# Side-chain swaps in a minibinder against a Catonella UPF0102 protein

The chosen site on the UPF0102 protein GCWU0000282_000286 from Catonella poses a mixed chemical problem. Its largely helical surface sets exposed hydrophobic side chains among lysines and arginines, so a binder has to cover greasy patches while accommodating positive charge.

Target sequence: MGKEKEEKAAAYLISKGYKILEKNYLRKTGEIDIIAKSADGYLTAVEVKYRSSDRFGSPFSAVTYIKQRKICKTLLFYMSEHNISPDIKSRFDVIGIYGDGRLEHLVNAFEVC

Starting binder, 65 residues in two helices joined by a loop: PSEREKEQEEAMEELKEIHKDLLEMKNEGEKMKKKGINVEIAEKIIESADEMLKEVPKAMEAVYQ

Predicted structure:
Amino acid sequence: MGKEKEEKAAAYLISKGYKILEKNYLRKTGEIDIIAKSADGYLTAVEVKYRSSDRFGSPFSAVTYIKQRKICKTLLFYMSEHNISPDIKSRFDVIGIYGDGRLEHLVNAFEVC
Amino acid sequence: PSEREKEQEEAMEELKEIHKDLLEMKNEGEKMKKKGINVEIAEKIIESADEMLKEVPKAMEAVYQ
């Protein structure tokens, strides 16, 4: 069921020059919807959200901050699995998909990765 | 319950899940370190998990302020 949204987000990212590395990265240590390499060389964790409103996530900034830090650190497990240096530049993007088909891409939505 | 109360309850549920995930993250980092697998990455993971674990109670308090 979420496959359609993930496929739409992946197609959008490809159209923007990203290379999709893995979808639905799921480990007991964390989850990342899409892992991709941006056109300018960032190893990027992408969260895909289906929204009925303009709000992303919890209205409480402290909760959002911790969650985003956790996602950024989950990317370290991916780097370990693929023998990627932890010094590589990385970032966190968000893609929101709304009921009317509108898509928003927030590049580097969380600046502390 | 009011909209605010619903948001508070959802935030607390999310923080409980985050706490569980952070404990698991630390545990996996400790396993990596003990086995000598990717020790540099393991140390970063453990340190970050510990920092975030200290923030969880503060975030819980902030939900109700």

All structures and binding outcomes here were computed, not measured. A script chose the swaps, and each candidate was built from and compared with the best design so far, the incumbent.

## A11V and S48I

Binder Ala11, in the first helix, lay against target Phe60, and Ser48, in the second, against target Lys73. Predicted binding was sharply reduced, and no reliable complex emerged. Either branched replacement may have crowded a close approach.

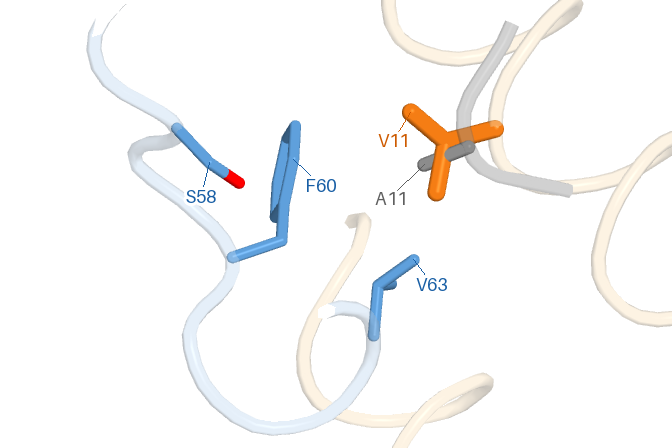
A11V near target Phe60 and Val63, with the old side chain gray, the new one orange and target residues blue. These views use one predicted model apiece and draw its polar contacts as dashes; the text follows the consensus of the predictions, so the two can differ.

## Q8N and E51K

Gln8 in the binder's first helix grazed target Phe60, while Glu51 in the second formed a salt bridge with target Arg69. The swaps were predicted to destabilize the complex severely, leaving its geometry uncertain. A lysine facing arginine could have turned attraction into repulsion.

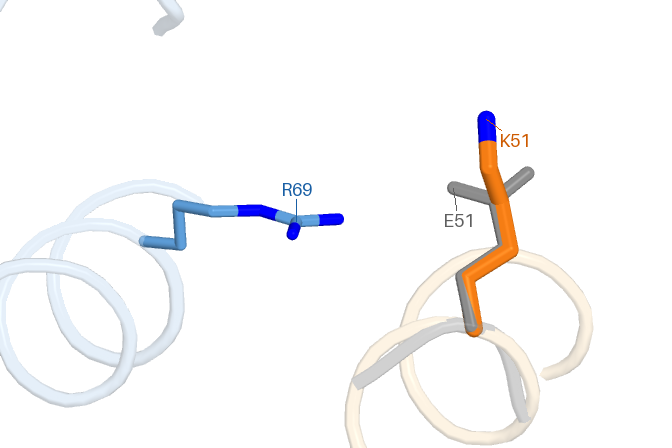
E51K beside target Arg69.

## E28A and E51I

Binder Glu28, in the first helix, paired with target Lys28 and touched Thr29 and Phe77; Glu51 paired with target Arg69. Predicted binding fell steeply, with no dependable placement. Removing both acids probably left the target's positive charges without partners.

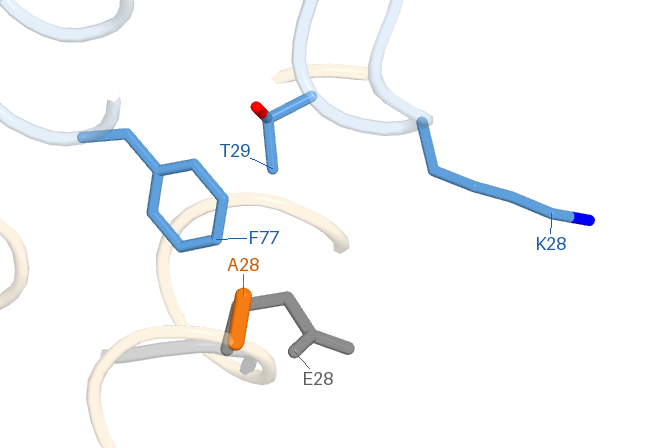
E28A with target Lys28, Thr29 and Phe77.

## E14V and E28D

Glu14 in the binder's first helix rested on target Val63 and paired with Lys67, while Glu28 bridged to target Lys28. This candidate showed greatly reduced predicted binding and could not be docked with confidence. Valine cannot form a salt bridge and aspartate has less reach, but their effects were not separable.

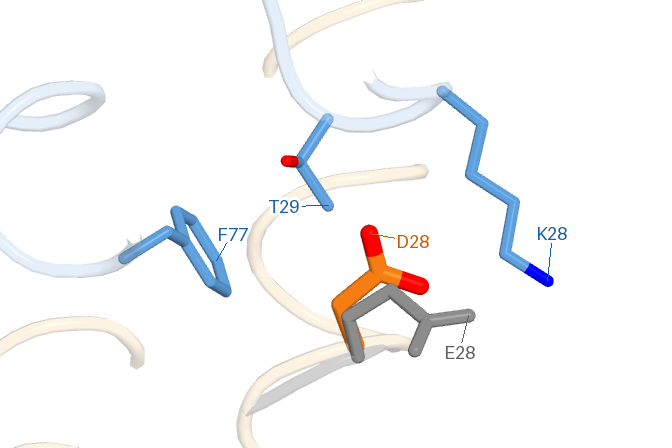
E28D laid onto the earlier design's pose, near target Lys28, Thr29 and Phe77.

## L22Q and V56A

Binder Leu22, in the first helix, packed against target Lys70; Val56, in the second, brushed target Ile66. Strong destabilization was predicted, and the pose was unresolved. Both swaps removed hydrophobic surface, perhaps weakening the binder's own core as well as the interface.

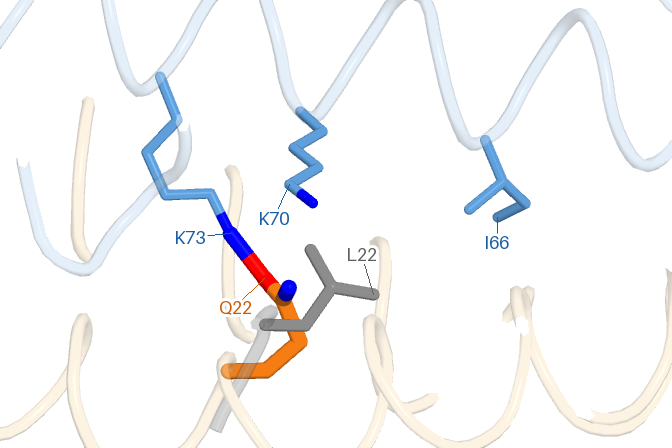
L22Q with target Ile66, Lys70 and Lys73.

## L15Y and N38A

Leu15 in the binder's first helix contacted target Val63, and loop residue Asn38 hydrogen-bonded to target Ser80. Predicted binding was much reduced, with no credible arrangement. Tyrosine may have been too bulky, and alanine offered no side-chain hydrogen bond.

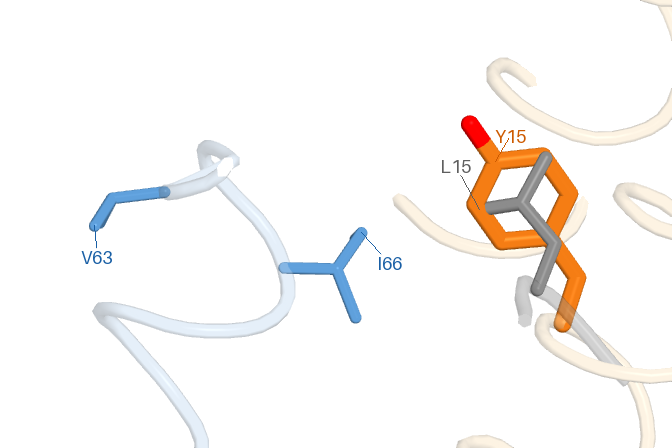
L15Y near target Val63 and Ile66.

## K44E and S48I

In the binder's second helix, Lys44 lightly touched target Leu76, Pro86 and Asp87, and Ser48 met target Lys73. The pair was predicted to destabilize the complex greatly, and no trustworthy model resulted. Glutamate might have repelled target Asp87, although a second setback involving S48I also suggested crowding.

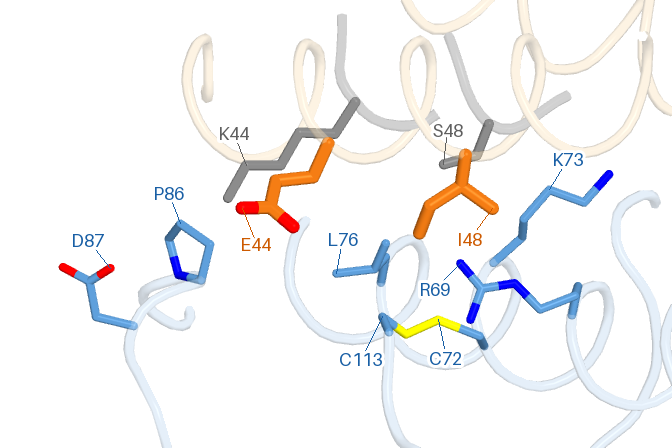
S48I and K44E with target residues including Lys73, Leu76, Pro86 and Asp87.

## A11F and E51L

Binder Ala11 sat against target Phe60, and Glu51 was paired with target Arg69. A large reduction in binding was predicted, without a settled pose. The new ring may not have fitted, and leucine, like the earlier replacements for Glu51, lacked the charge to complement arginine.

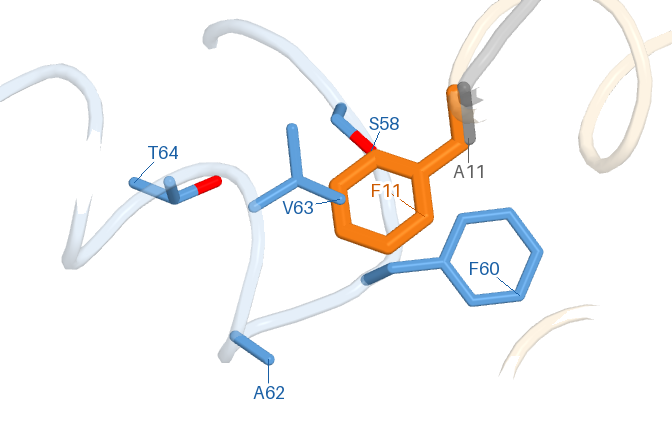
A11F laid onto the earlier design's pose, near target Phe60 and Val63.

## A11D and E40K

Binder Ala11 touched target Phe60, while Glu40, in the second helix, lay near the like-charged target Asp87. Predicted binding was reduced. Asp11 contacted target Val63 instead, and Lys40 only skimmed Asp87. The binder also lost the Glu7 contact with target Pro59, the Glu24 bridge to target Lys28 and its own Val63 contact with target Phe60. Placing a charge on a hydrophobic patch plausibly outweighed any relief from repulsion.

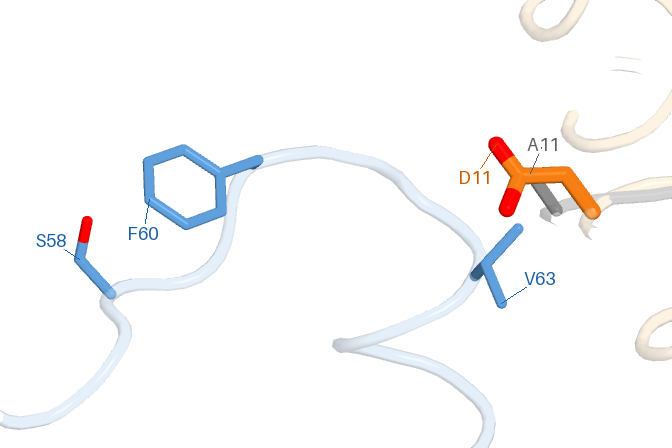
A11D near target Phe60 and Val63.

## Q8N and I18Y

Binder Gln8 made glancing contact with target Phe60, and Ile18, also in the first helix, lay along target Lys67 and Lys70. Predicted binding dropped heavily, and the binder found no convincing position. Tyrosine may have fitted poorly against the lysines, but Q8N, now in two unfavorable candidates, could also have contributed.

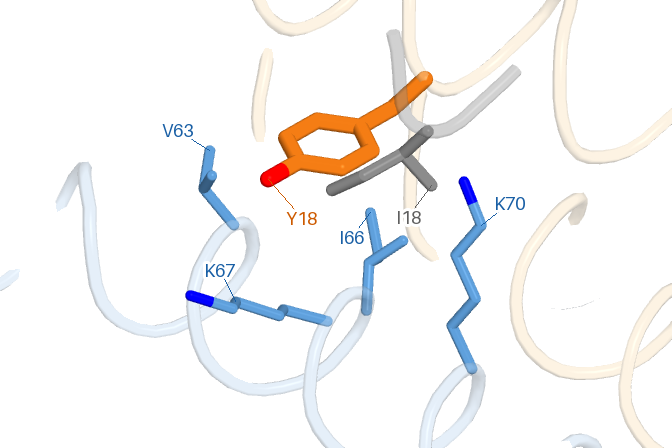
I18Y with target Val63, Ile66, Lys67 and Lys70.

## I45W and S48D

In the binder's second helix, Ile45 covered target Leu76 and Phe77, and Ser48 adjoined target Lys73. Severe destabilization was predicted, with no reliable structure. Aspartate's potential attraction to lysine did not rescue the candidate, possibly because both replacements needed more room.

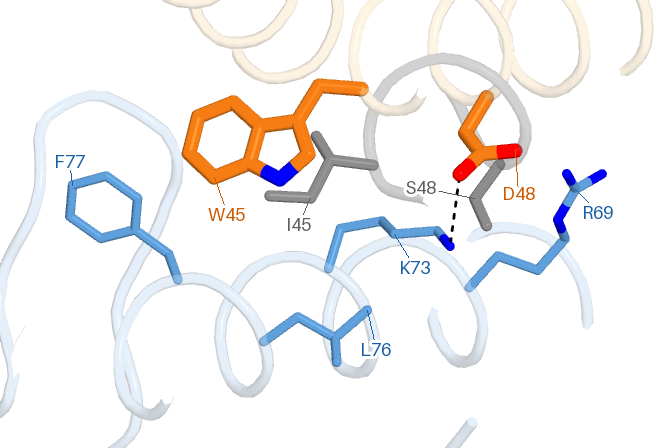
I45W and S48D with target Arg69, Lys73, Leu76 and Phe77.

## E7I and I45L

Glu7 in the binder's first helix bridged to target Arg55 and touched Pro59; Ile45 rested on target Leu76 and Phe77. Predicted binding was essentially unchanged, so the starting design remained the incumbent. Leu45 kept the same partners, Ile7 contacted target Pro59 and Phe60, and binder Asp21 reached target Thr29. New packing may have offset the lost salt bridge.

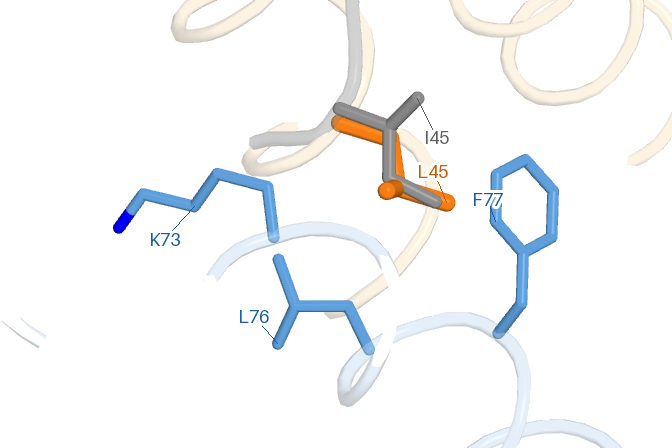
I45L with target Lys73, Leu76 and Phe77.

## E13A and N38S

Glu13 in the binder's first helix had no persistent target contact, whereas Asn38 hydrogen-bonded to target Ser80. Predicted binding improved, and this candidate became the incumbent. Ser38 retained the hydrogen bond and Ala13 stayed off the interface, so the contacts did not explain the gain. Alanine's preference for helices may have helped.

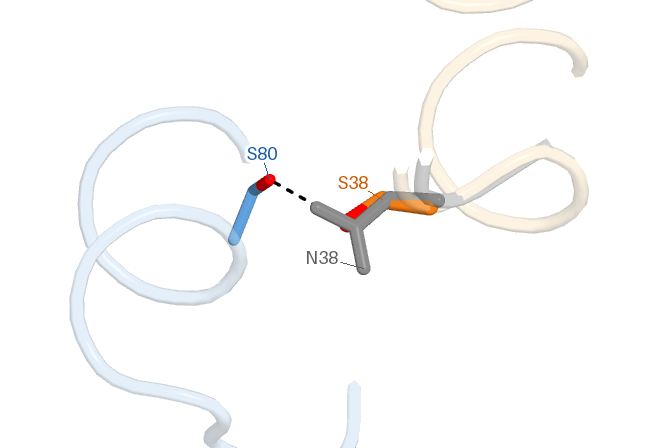
N38S beside target Ser80.

## E24Q and I41F

In the new incumbent, first-helix Glu24 paired with target Lys28 and touched Thr29, while second-helix Ile41 contacted target Leu76, Met79, Ser80 and Pro86. The swaps greatly reduced predicted binding. Gln24 touched Lys28 without a salt bridge, and Phe41 met only target Leu76 and Phe77. Binder Glu28 also lost its bridge to Lys28, Lys44 left target Pro86, and Glu40 no longer neighbored target Asp87. The ring may have displaced this end of the binder, compounding the lost charge.

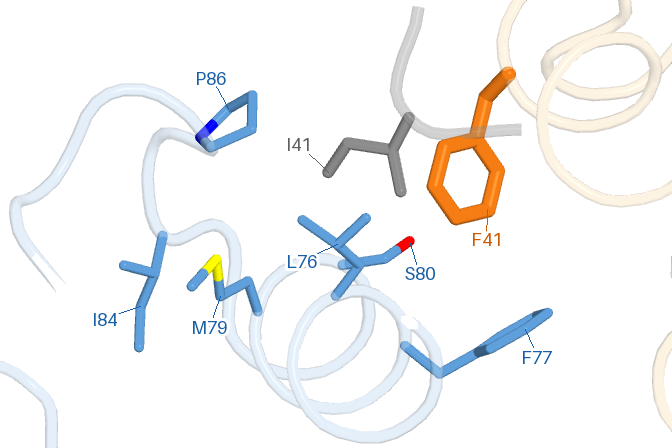
I41F with target residues including Leu76, Phe77, Met79, Ser80 and Pro86.

## A59P and A62L

Late in the second helix, binder Ala59 touched target Ala62, while the binder's own Ala62 had no lasting target contact. The complex was predicted to be strongly destabilized, and its pose was uncertain. Proline lacks a backbone amide hydrogen and may have distorted the helix.

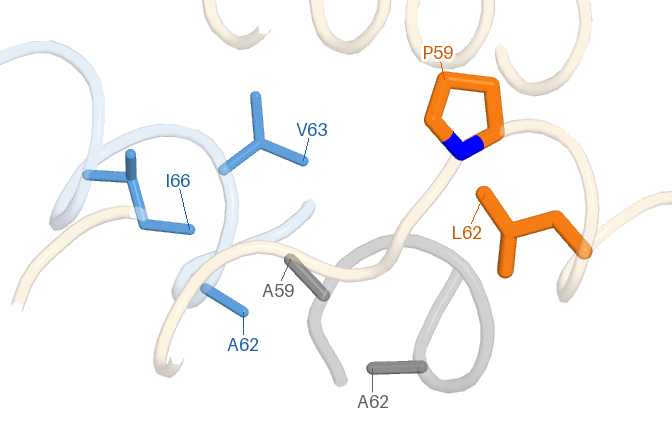
Binder A59P and A62L laid onto the earlier design's pose, near target Ala62, Val63 and Ile66.

## A11V and E14N

Binder Ala11 contacted target Phe60, and Glu14 engaged target Val63 and Lys67. Binding was predicted to be reduced. Val11 touched both Phe60 and Val63, but Asn14 merely grazed Val63 and made no bridge to Lys67. Binder Glu24 also left target Thr29, and binder Ala59 left target Ala62. The missing charge pair, or displacement by valine, could account for the decline.

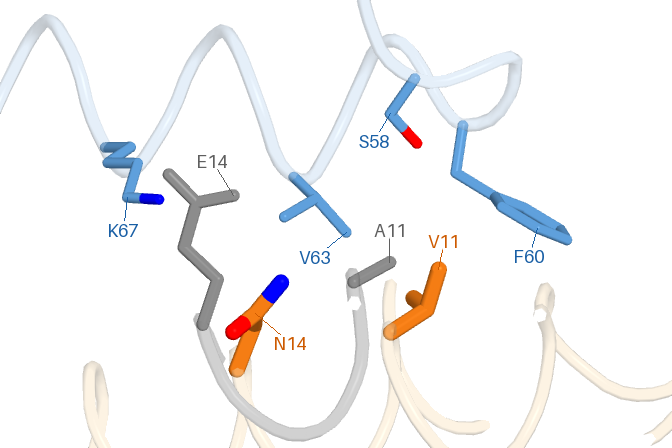
A11V and E14N with target Phe60, Val63 and Lys67.

## E7M and S48G

In the incumbent, Glu7 bridged to target Arg55 and touched Pro59 and Phe60, while Ser48 pressed against target Lys73. These swaps were predicted to stabilize the complex, and both were carried forward. Met7 kept the ring contacts without the salt bridge, and Gly48 scarcely reached Lys73. Flexible methionine may have suited the nonpolar patch, and glycine may have allowed a closer approach, consistent with the setbacks involving larger residues at 48.

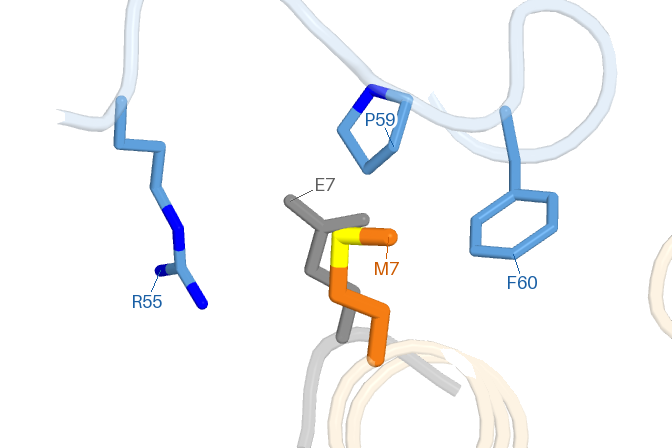
E7M with target Arg55, Pro59 and Phe60.

## E28D and K44L

Binder Glu28 paired with target Lys28 and touched Thr29 and Phe77; Lys44 lay on target Pro86. Predicted binding improved, making this candidate the incumbent. Asp28 bridged to target Arg27 instead and kept Phe77, while Leu44 covered both target Leu76 and Pro86. Binder Asp21 gained target Thr29, and binder Lys31 no longer sat near the like-charged target Lys28. Added hydrophobic coverage and better charge placement probably helped. E28D had fared badly alongside E14V, which suggested that its partner swap or the surrounding sequence mattered.

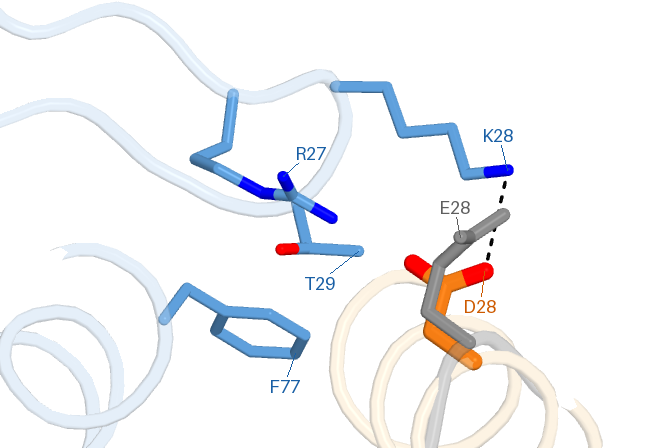
E28D with target Arg27, Lys28, Thr29 and Phe77.

## The resulting design

The last incumbent was the best overall, carrying E7M, E13A, E28D, N38S, K44L and S48G. Its interface was modelled with confidence, and its predicted binding was greatly improved over the start.

Final sequence: PSEREKMQEEAMAELKEIHKDLLEMKNDGEKMKKKGISVEIAELIIEGADEMLKEVPKAMEAVYQ

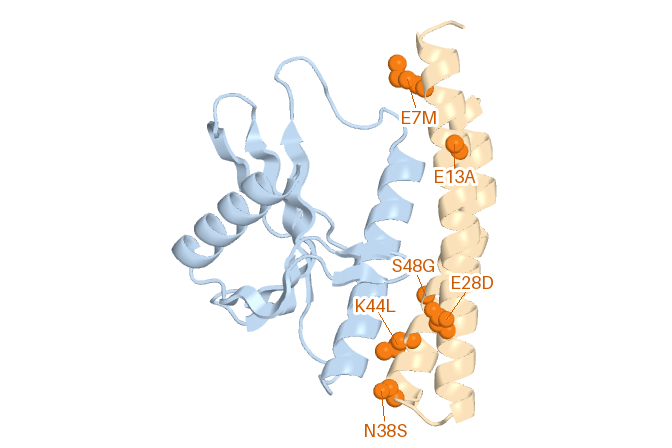
The final complex, with the target pale blue, the binder pale orange and side chains that differ from the start as orange spheres.

## What the predictions favor at this site

Because swaps came in pairs, individual preferences remained inferences. The predictions favored nonpolar coverage of two patches. Binder Met7, Ala11, Leu15 and Val63 covered the one around target Pro59, Phe60 and Val63. Binder Met25, Met32, Ile41, Leu44 and Ile45 covered the one around target Leu76, Phe77 and Pro86, with leucine apparently tolerated at 45. Between them, binder Ile18, Leu22 and Met52 lay along the target's basic side chains.

The favored design also set acids opposite bases: binder Glu14, Asp21, Asp28 and Glu51 faced target Lys67, Lys70, Arg27 and Arg69, respectively. The bridge to target Arg55 appeared dispensable. The predictions further favored small residues at binder positions 11 and 48, and a small hydrogen-bonding residue at 38 for target Ser80.

They weighed against aromatic replacements at binder positions 11, 15, 18, 41 and 45, removing the acids at 14, 24, 28 or 51, and proline within the second helix.